Mutating a nanobody against a DUF2690 protein

The target is a DUF2690 domain-containing protein from Streptomyces.

Target sequence: MEPTATVCAQDATTAYTGRGYGVLVELRYSARCHAAWARMSGTSPGDRIMLTVQYDEENSQEYRQQTGKTAHTPMAHVDSLTGVQACAIVEGRGTVCATTQATSATTRP

Starting nanobody, numbered sequentially along the chain: QVQLVESGGGSVQAGGSLRLSCAASGSKYRLRQMGWFRQAPGKEREGVAALITRFGDTYYANSVKGRFTVSLDNAKNTVYLQMNSLKPEDTALYYCAAVTWLKDEVFDPESYDYWGQGTQVTVSA

In silico complex, binder last:
Amino acid sequence: MEPTATVCAQDATTAYTGRGYGVLVELRYSARCHAAWARMSGTSPGDRIMLTVQYDEENSQEYRQQTGKTAHTPMAHVDSLTGVQACAIVEGRGTVCATTQATSATTRP
Amino acid sequence: QVQLVESGGGSVQAGGSLRLSCAASGSKYRLRQMGWFRQAPGKEREGVAALITRFGDTYYANSVKGRFTVSLDNAKNTVYLQMNSLKPEDTALYYCAAVTWLKDEVFDPESYDYWGQGTQVTVSA
């Protein structure tokens, strides 16, 4: 399910970030929906974004960017971020994973 | 208990080819990243090739690009390293490594939790 088309995106926060190759990766989480997804920015068509659910591979999500400079995965239903990882595969360069805990996220200016 | 068993090492003359195999078993979770490392006497262990098992993306050290190819046989849970145009400086003990996460430092030995015991490759001038 697309996170931007649901109420789950309204209360979502970025739990972890990662940076490399001019790319930002975010692990997004909605406690309201028990849902996580991965987002990347500063990217190009051909780059891929993954949400890995270690204990439930069939619940892992992925997307290959088709256009623009950003992309995200579909949502995965998870009760917590334990065993959940967001990574971008930057075509021709390498992998960027969200390993740095975000200090605070705000949904207001 | 995860076990990685390498095979296919041996002696060849420069310009020759070898194919290494690494059979994986016993992992509770999917091995999401696998790699080949090597260590020559008196040198630090260095990354050679790595593979993301989900998509088959591959990464190579500059010293082996165009000569080595890493691949995966999902049915046999086995990763291979095809080594062509071998040089004496490729002589080393070759290790298979694996981890159940994706890691952004694919050639850092600290990125990998599981290691084989190694297979020797010797390339004569």
């Amino acid at each position: 399910m697309e996170p931007t088309a649901t109420v789950c995106a309204q209360d979502a926060t970025t739990a972890y970030t990662g940076r490399g190759y001019g790319v930002l990766v975010e692990l997004r989480y909605s406690a309201r929906c028990h849902a996580a997804w991965a987002r990347m920015s500063g990217t190009s068509p051909g780059d891929r974004i993954m949400l890995t659910v270690q204990y439930d591979e069939e619940n892992s999500q992925e997307y290959r960017q088709q256009t623009g400079k950003t992309a995200h995965t579909p949502m995965a239903h998870v009760d917590s971020l334990t065993g959940v990882q967001a990574c971008a595969i930057v075509e021709g360069r390498g992998t960027v994973c969200a390993t740095t805990q975000a200090t605070s996220a705000t949904t207001r200016p | 208990q995860v076990q990685l068993v390498e095979s296919g090492g041996g002696s060849v003359q420069a310009g020759g080819s070898l194919r290494l195999s690494c059979a994986a078993s016993g992992s509770k979770y999917r091995l999401r990243q696998m790699g080949w490392f090597r260590q020559a006497p008196g040198k630090e262990r260095e990354g050679v090739a790595a593979l993301i098992t989900r998509f088959g993306d591959t990464y190579y050290a500059n010293s082996v690009k165009g000569r080595f190819t890493v691949s995966l046989d999902n049915a046999k849970n086995t990763v291979y390293l095809q080594m062509n145009s071998l040089k004496p400086e490729d002589t080393a003990l070759y290790y298979c490594a694996a981890v159940t996460w994706l890691k952004d430092e694919v050639f850092d030995p600290e990125s990998y939790d599981y290691w084989g015991q190694g297979t020797q490759v010797t390339v004569s001038a």

All structures and effects on binding described here are computed, and none has been checked by experiment.

What does T100P + L102I + D104R do to the starting nanobody? Result: Predicted binding is greatly reduced. In CDR3, T100 hydrogen-bonds to target Q54 and D104 rests on target V96, while L102 packs against target M50 and C87 and makes a backbone hydrogen bond to target Q85. The mutant cannot be placed reliably. Proline and a beta-branched isoleucine may distort this loop.

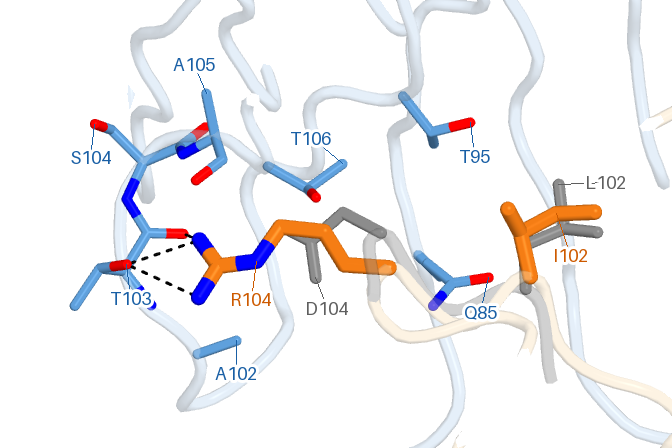
L102I and D104R near target Q85 and T95, with old side chains gray, new ones orange and target residues blue. The close-ups each come from a single predicted structure, whose polar contacts are dashed; the text goes by what most predictions agree on, which may be fewer bonds.

How does Y29F + I52R + D57Y compare with the start? Result: It is expected to hurt badly. Y29 in CDR1 lies against target Q54 and Y55. In CDR2, I52 covers target I89 and D57 forms a salt bridge with target R48. No dependable pose emerges, perhaps because a positive charge replaces a nonpolar contact just as the acid paired with target R48 disappears.

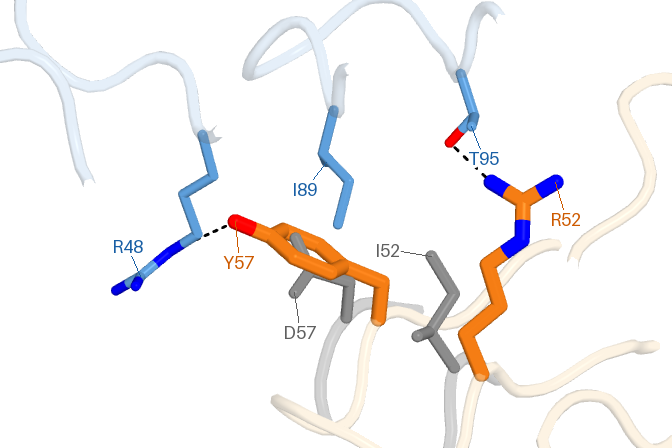
D57Y and I52R with target R48, I89 and T95.

What about R32Y + Y59K + T100S? Result: Predicted binding is essentially unchanged, so the start remains the running best. In CDR1, Y32 gives up arginine's bonds to target E57 and the Q54 backbone but packs on target M50 as well as T52. In CDR2, K59 loses the hydrogen bond to target T95, while S100 still bonds to target Q54. New packing may offset the lost polar contacts.

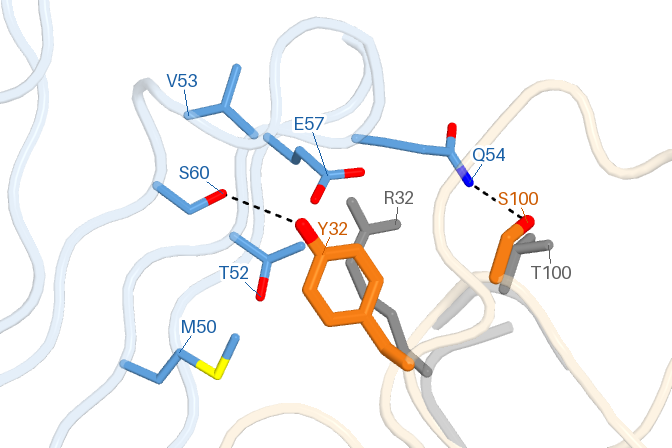
R32Y and T100S with target M50, T52, Q54 and E57.

Does R32H + D104S make a difference? Result: Predicted binding is improved, and both mutations enter the running best. H32 stays on target T52 and exchanges the salt bridge with target E57 for a hydrogen bond, while binder R30 also loses its bridge there. Where D104 only rested on target V96, S104 hydrogen-bonds to the backbone of target T95 and C97. A small hydroxyl plausibly suits that strand, though neither mutation is tested alone.

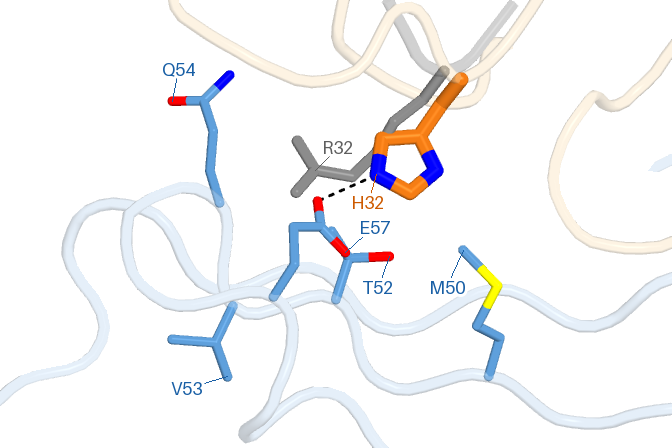
R32H with target T52, Q54 and E57.

How does Y29F + Y59G fare? Result: It is predicted to diminish binding. F29 keeps tyrosine's contact with target Q54 and adds target Y55. Glycine, however, removes the ring that lay on target G94 and the hydrogen bond to target T95, making position 59 the likelier cause.

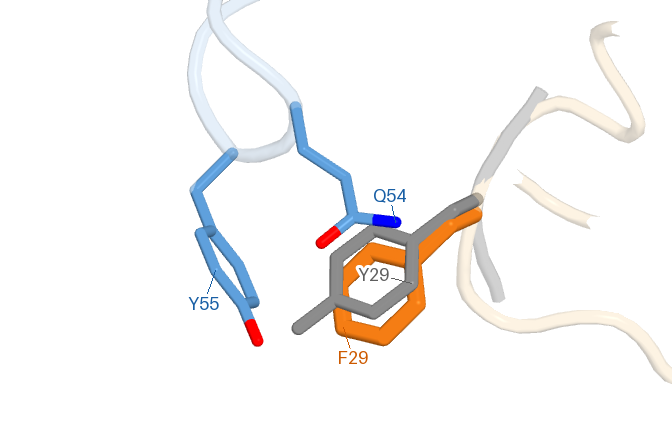
Y29F with target Q54 and Y55.

What follows from H32R + R54S + K103A + E110R? Result: Predicted binding is reduced. R32 regains its salt bridge with target E57, but R54 in CDR2 had bridged both target E57 and E62, and the short serine scarcely reaches the surface. Binder S104 also loses its bond to target T95. Positions 103 and 110 make little or no contact, so the missing charge at 54 is a reasonable suspect.

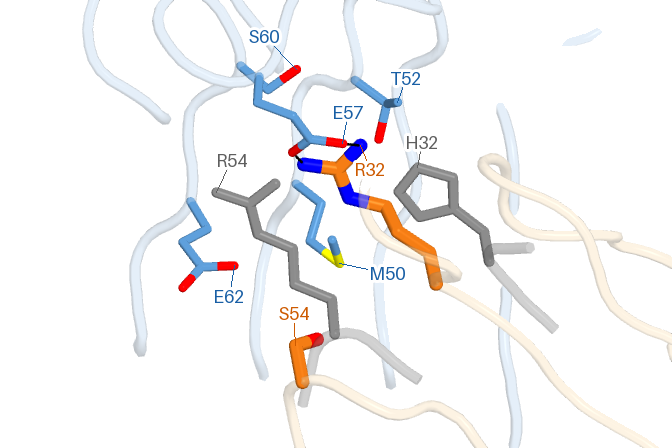
H32R and R54S with target E57 and E62.

Where does D57Y + Y59W + L102Y + K103P land? Result: Predicted binding is about level with the running best, which is kept. Y57 meets target R48 with a hydrogen bond in place of a salt bridge. W59 still covers target G94 but drops the bond to T95, and P103 remains peripheral. Y102 preserves leucine's packing on target M50 and C87 and its backbone bond to Q85, suggesting room for a large ring.

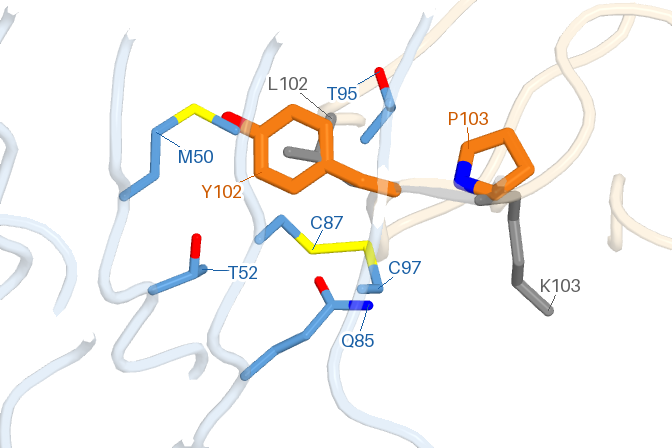
L102Y and K103P with target M50, Q85, C87 and T95.

What is the effect of R54N + Y59R + T100F + L102S? Result: Predicted binding falls sharply, and the model finds no trustworthy pose. The mutations remove the charge facing target E57 and E62, the ring on target G94, the hydroxyl bonded to target Q54 and the leucine on target M50 and C87. Any of these losses could contribute.

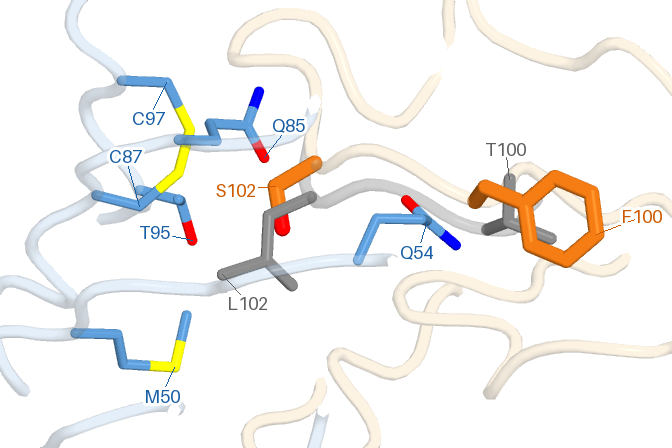
L102S and T100F with target M50, Q54, Q85 and C87.

And D57Q + W101T? Result: This pair is expected to hurt. Q57 still touches target I89 but has no charge to pair with target R48. W101 in CDR3 had spread over target T52, Q54, G83 and Q85, whereas threonine only grazes Q54 and Q85. It is probably too small to cover that patch.

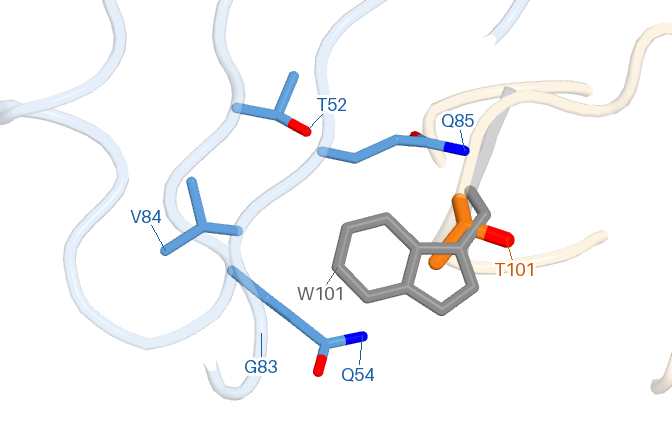
W101T with target T52, Q54, G83 and Q85.

What happens with R30K + L102T + S104Y? Result: Predicted binding is far weaker, with no reliable placement on the target. Replacing R30, which leans on target E57 from CDR1, is conservative. Threonine at 102, however, offers less nonpolar surface for target M50 and C87, and tyrosine may be unable to take over serine's close bonds to the backbone of target T95 and C97.

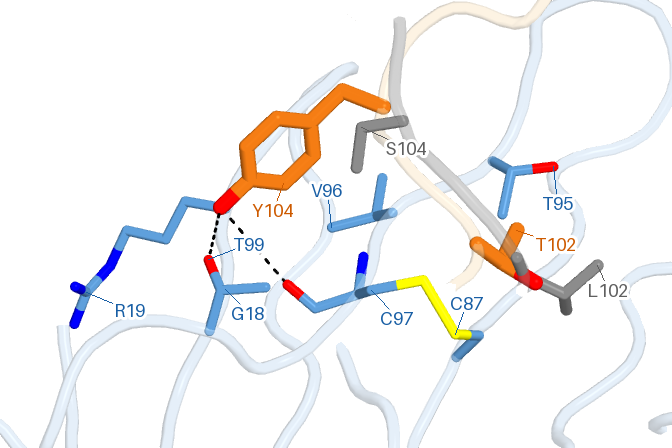
L102T and S104Y with target C87, T95, V96 and C97.

How does T100N + W101L + V106P perform? Result: It is predicted to boost binding and becomes the running best. N100 rests on target Q54 without threonine's hydrogen bond. L101 retains tryptophan's packing on target T52, Q54 and Q85, though not G83, and binder L102 now reaches target I89. P106, like the valine before it, stays off the target. It may steady CDR3, but the contacts do not single out a cause.

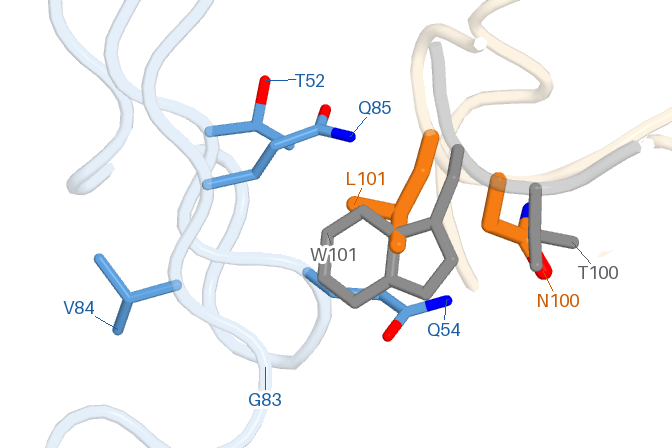
W101L and T100N with target T52, Q54 and Q85.

What does Y29H + H32R + F55Y bring? Result: A large drop in predicted binding. H29 still packs on target Y55 and adds a bond to its backbone, while R32 bridges target E57 and bonds to S60. In CDR2, the new tyrosine keeps phenylalanine's packing on target R48, M50, E62 and I89 and adds a hydrogen bond to E62. Binder D57 leaves target I89, but the contacts do not explain so large a drop.

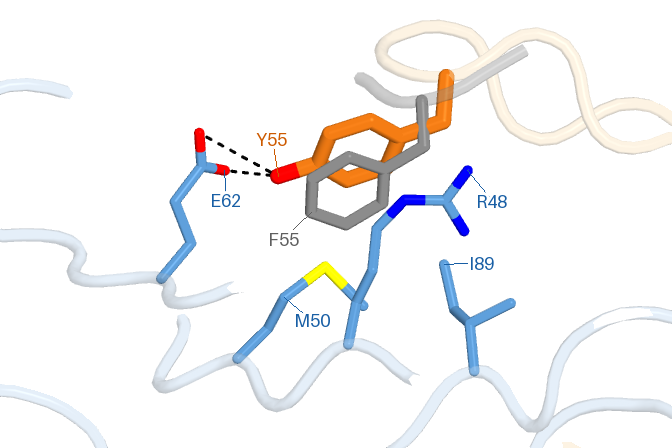
F55Y with target R48, M50, E62 and I89.

How does Y29H + D57L + L102A compare? Result: It is expected to hurt severely, and its pose is uncertain. The mutations change the ring on target Y55, remove the acid paired with target R48 and shrink the side chain on target C87, I89 and T95. Every mutant with isoleucine, serine, threonine or alanine at 102 has lacked a reliable pose, which suggests a need for longer reach, although each carries other mutations.

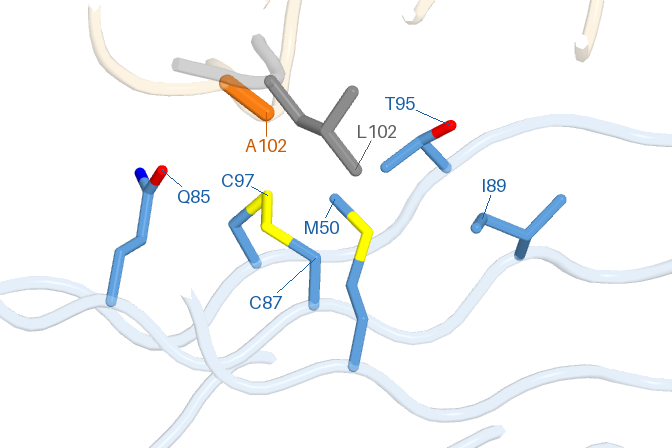
L102A with target M50, C87, I89 and T95.

What comes of K28R + Y29R + H32N + R54N? Result: Predicted binding is greatly reduced. Position 28 stays clear of the target, and R29 shifts from target Y55 to Q54. N32 touches target M50 but abandons T52 and E57. N54 offers target E62 a hydrogen bond in place of a salt bridge, and binder S104 loses its bond to target C97. Weaker pairing with the two glutamates may be part of the cost.

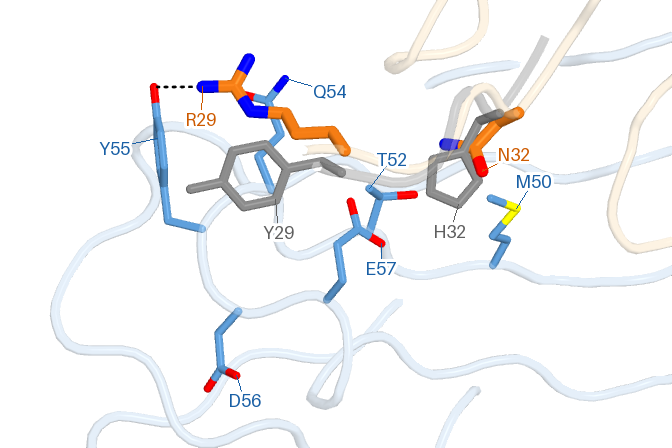
Y29R and H32N with target M50, Q54, Y55 and E57.

Does N100T + K103S + F107L + E110S change the picture? Result: It is predicted to diminish binding. T100 recovers the hydrogen bond to target Q54, S103 brushes target T95 and C97, and positions 107 and 110 remain off the target. The contacts give no clear reason for the decline, though a change in CDR3 shape is possible.

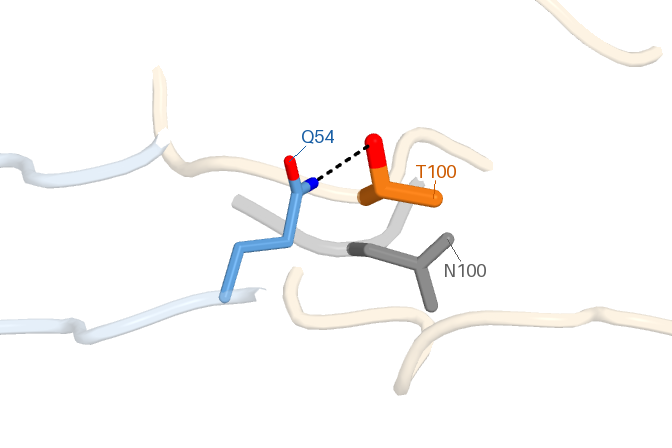
N100T with target Q54.

What does R54K + K103S + E105R + D113K do? Result: Predicted binding is improved, and all four mutations are kept. R54 had bridged only target E62 in the running best, whereas K54 bridges both E57 and E62. Binder H32 loses its packing on target T52. In CDR3, S103 lightly touches target T95 and C97, K113 grazes target Y55, and R105 makes no lasting contact. The double bridge and added positive charge may suit this acidic patch, but their shares cannot be separated.

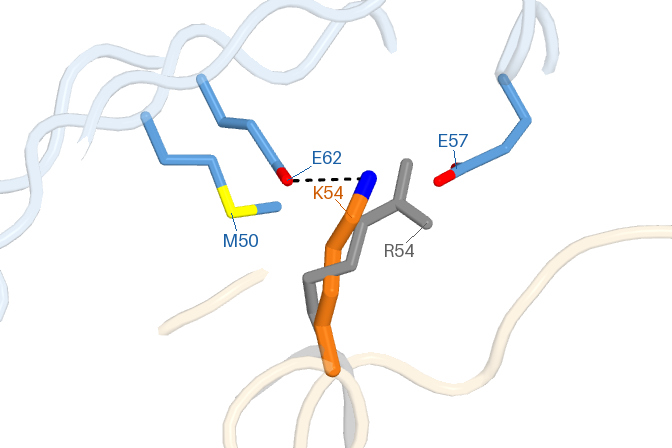
R54K with target M50, E57 and E62.

The overall best carries R32H + R54K + T100N + W101L + K103S + D104S + E105R + V106P + D113K. Its interface is modeled with confidence, and its predicted binding is far better than the start's.

Final nanobody: QVQLVESGGGSVQAGGSLRLSCAASGSKYRLHQMGWFRQAPGKEREGVAALITKFGDTYYANSVKGRFTVSLDNAKNTVYLQMNSLKPEDTALYYCAAVNLLSSRPFDPESYKYWGQGTQVTVSA

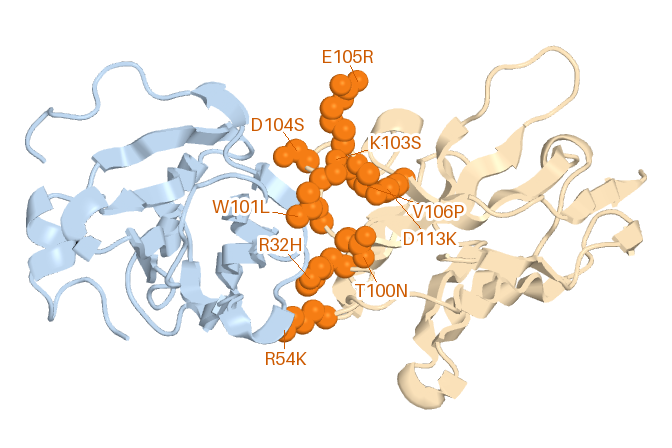
The final complex, with the target pale blue, the binder pale orange and side chains that differ from the start as orange spheres.

For this target, the predictions favor nonpolar cover across its strands. Binder I52, F55 and L102 together cover target M50, C87 and I89, with leucine or tyrosine fitting at 102. Position 101 appears to need the bulk of leucine or tryptophan over target T52, Q54 and Q85. Binder S104 supplies a small hydroxyl for the backbone of target T95 and C97, while Y29 and Y59 rest on target Y55 and G94.

Around that core, the predictions favor lysine or arginine at binder 54 for target E57 and E62, R30 and H32 for target E57, and aspartate at binder 57 for target R48, although tyrosine can be tolerated there. They argue against small or beta-branched residues at 102, bulky ones at 104, threonine at 101, glycine at 59 and loss of the charge at 54, and an extra hydrogen bond is no guarantee of a gain. Because every mutant combines several mutations, each of these preferences is an inference.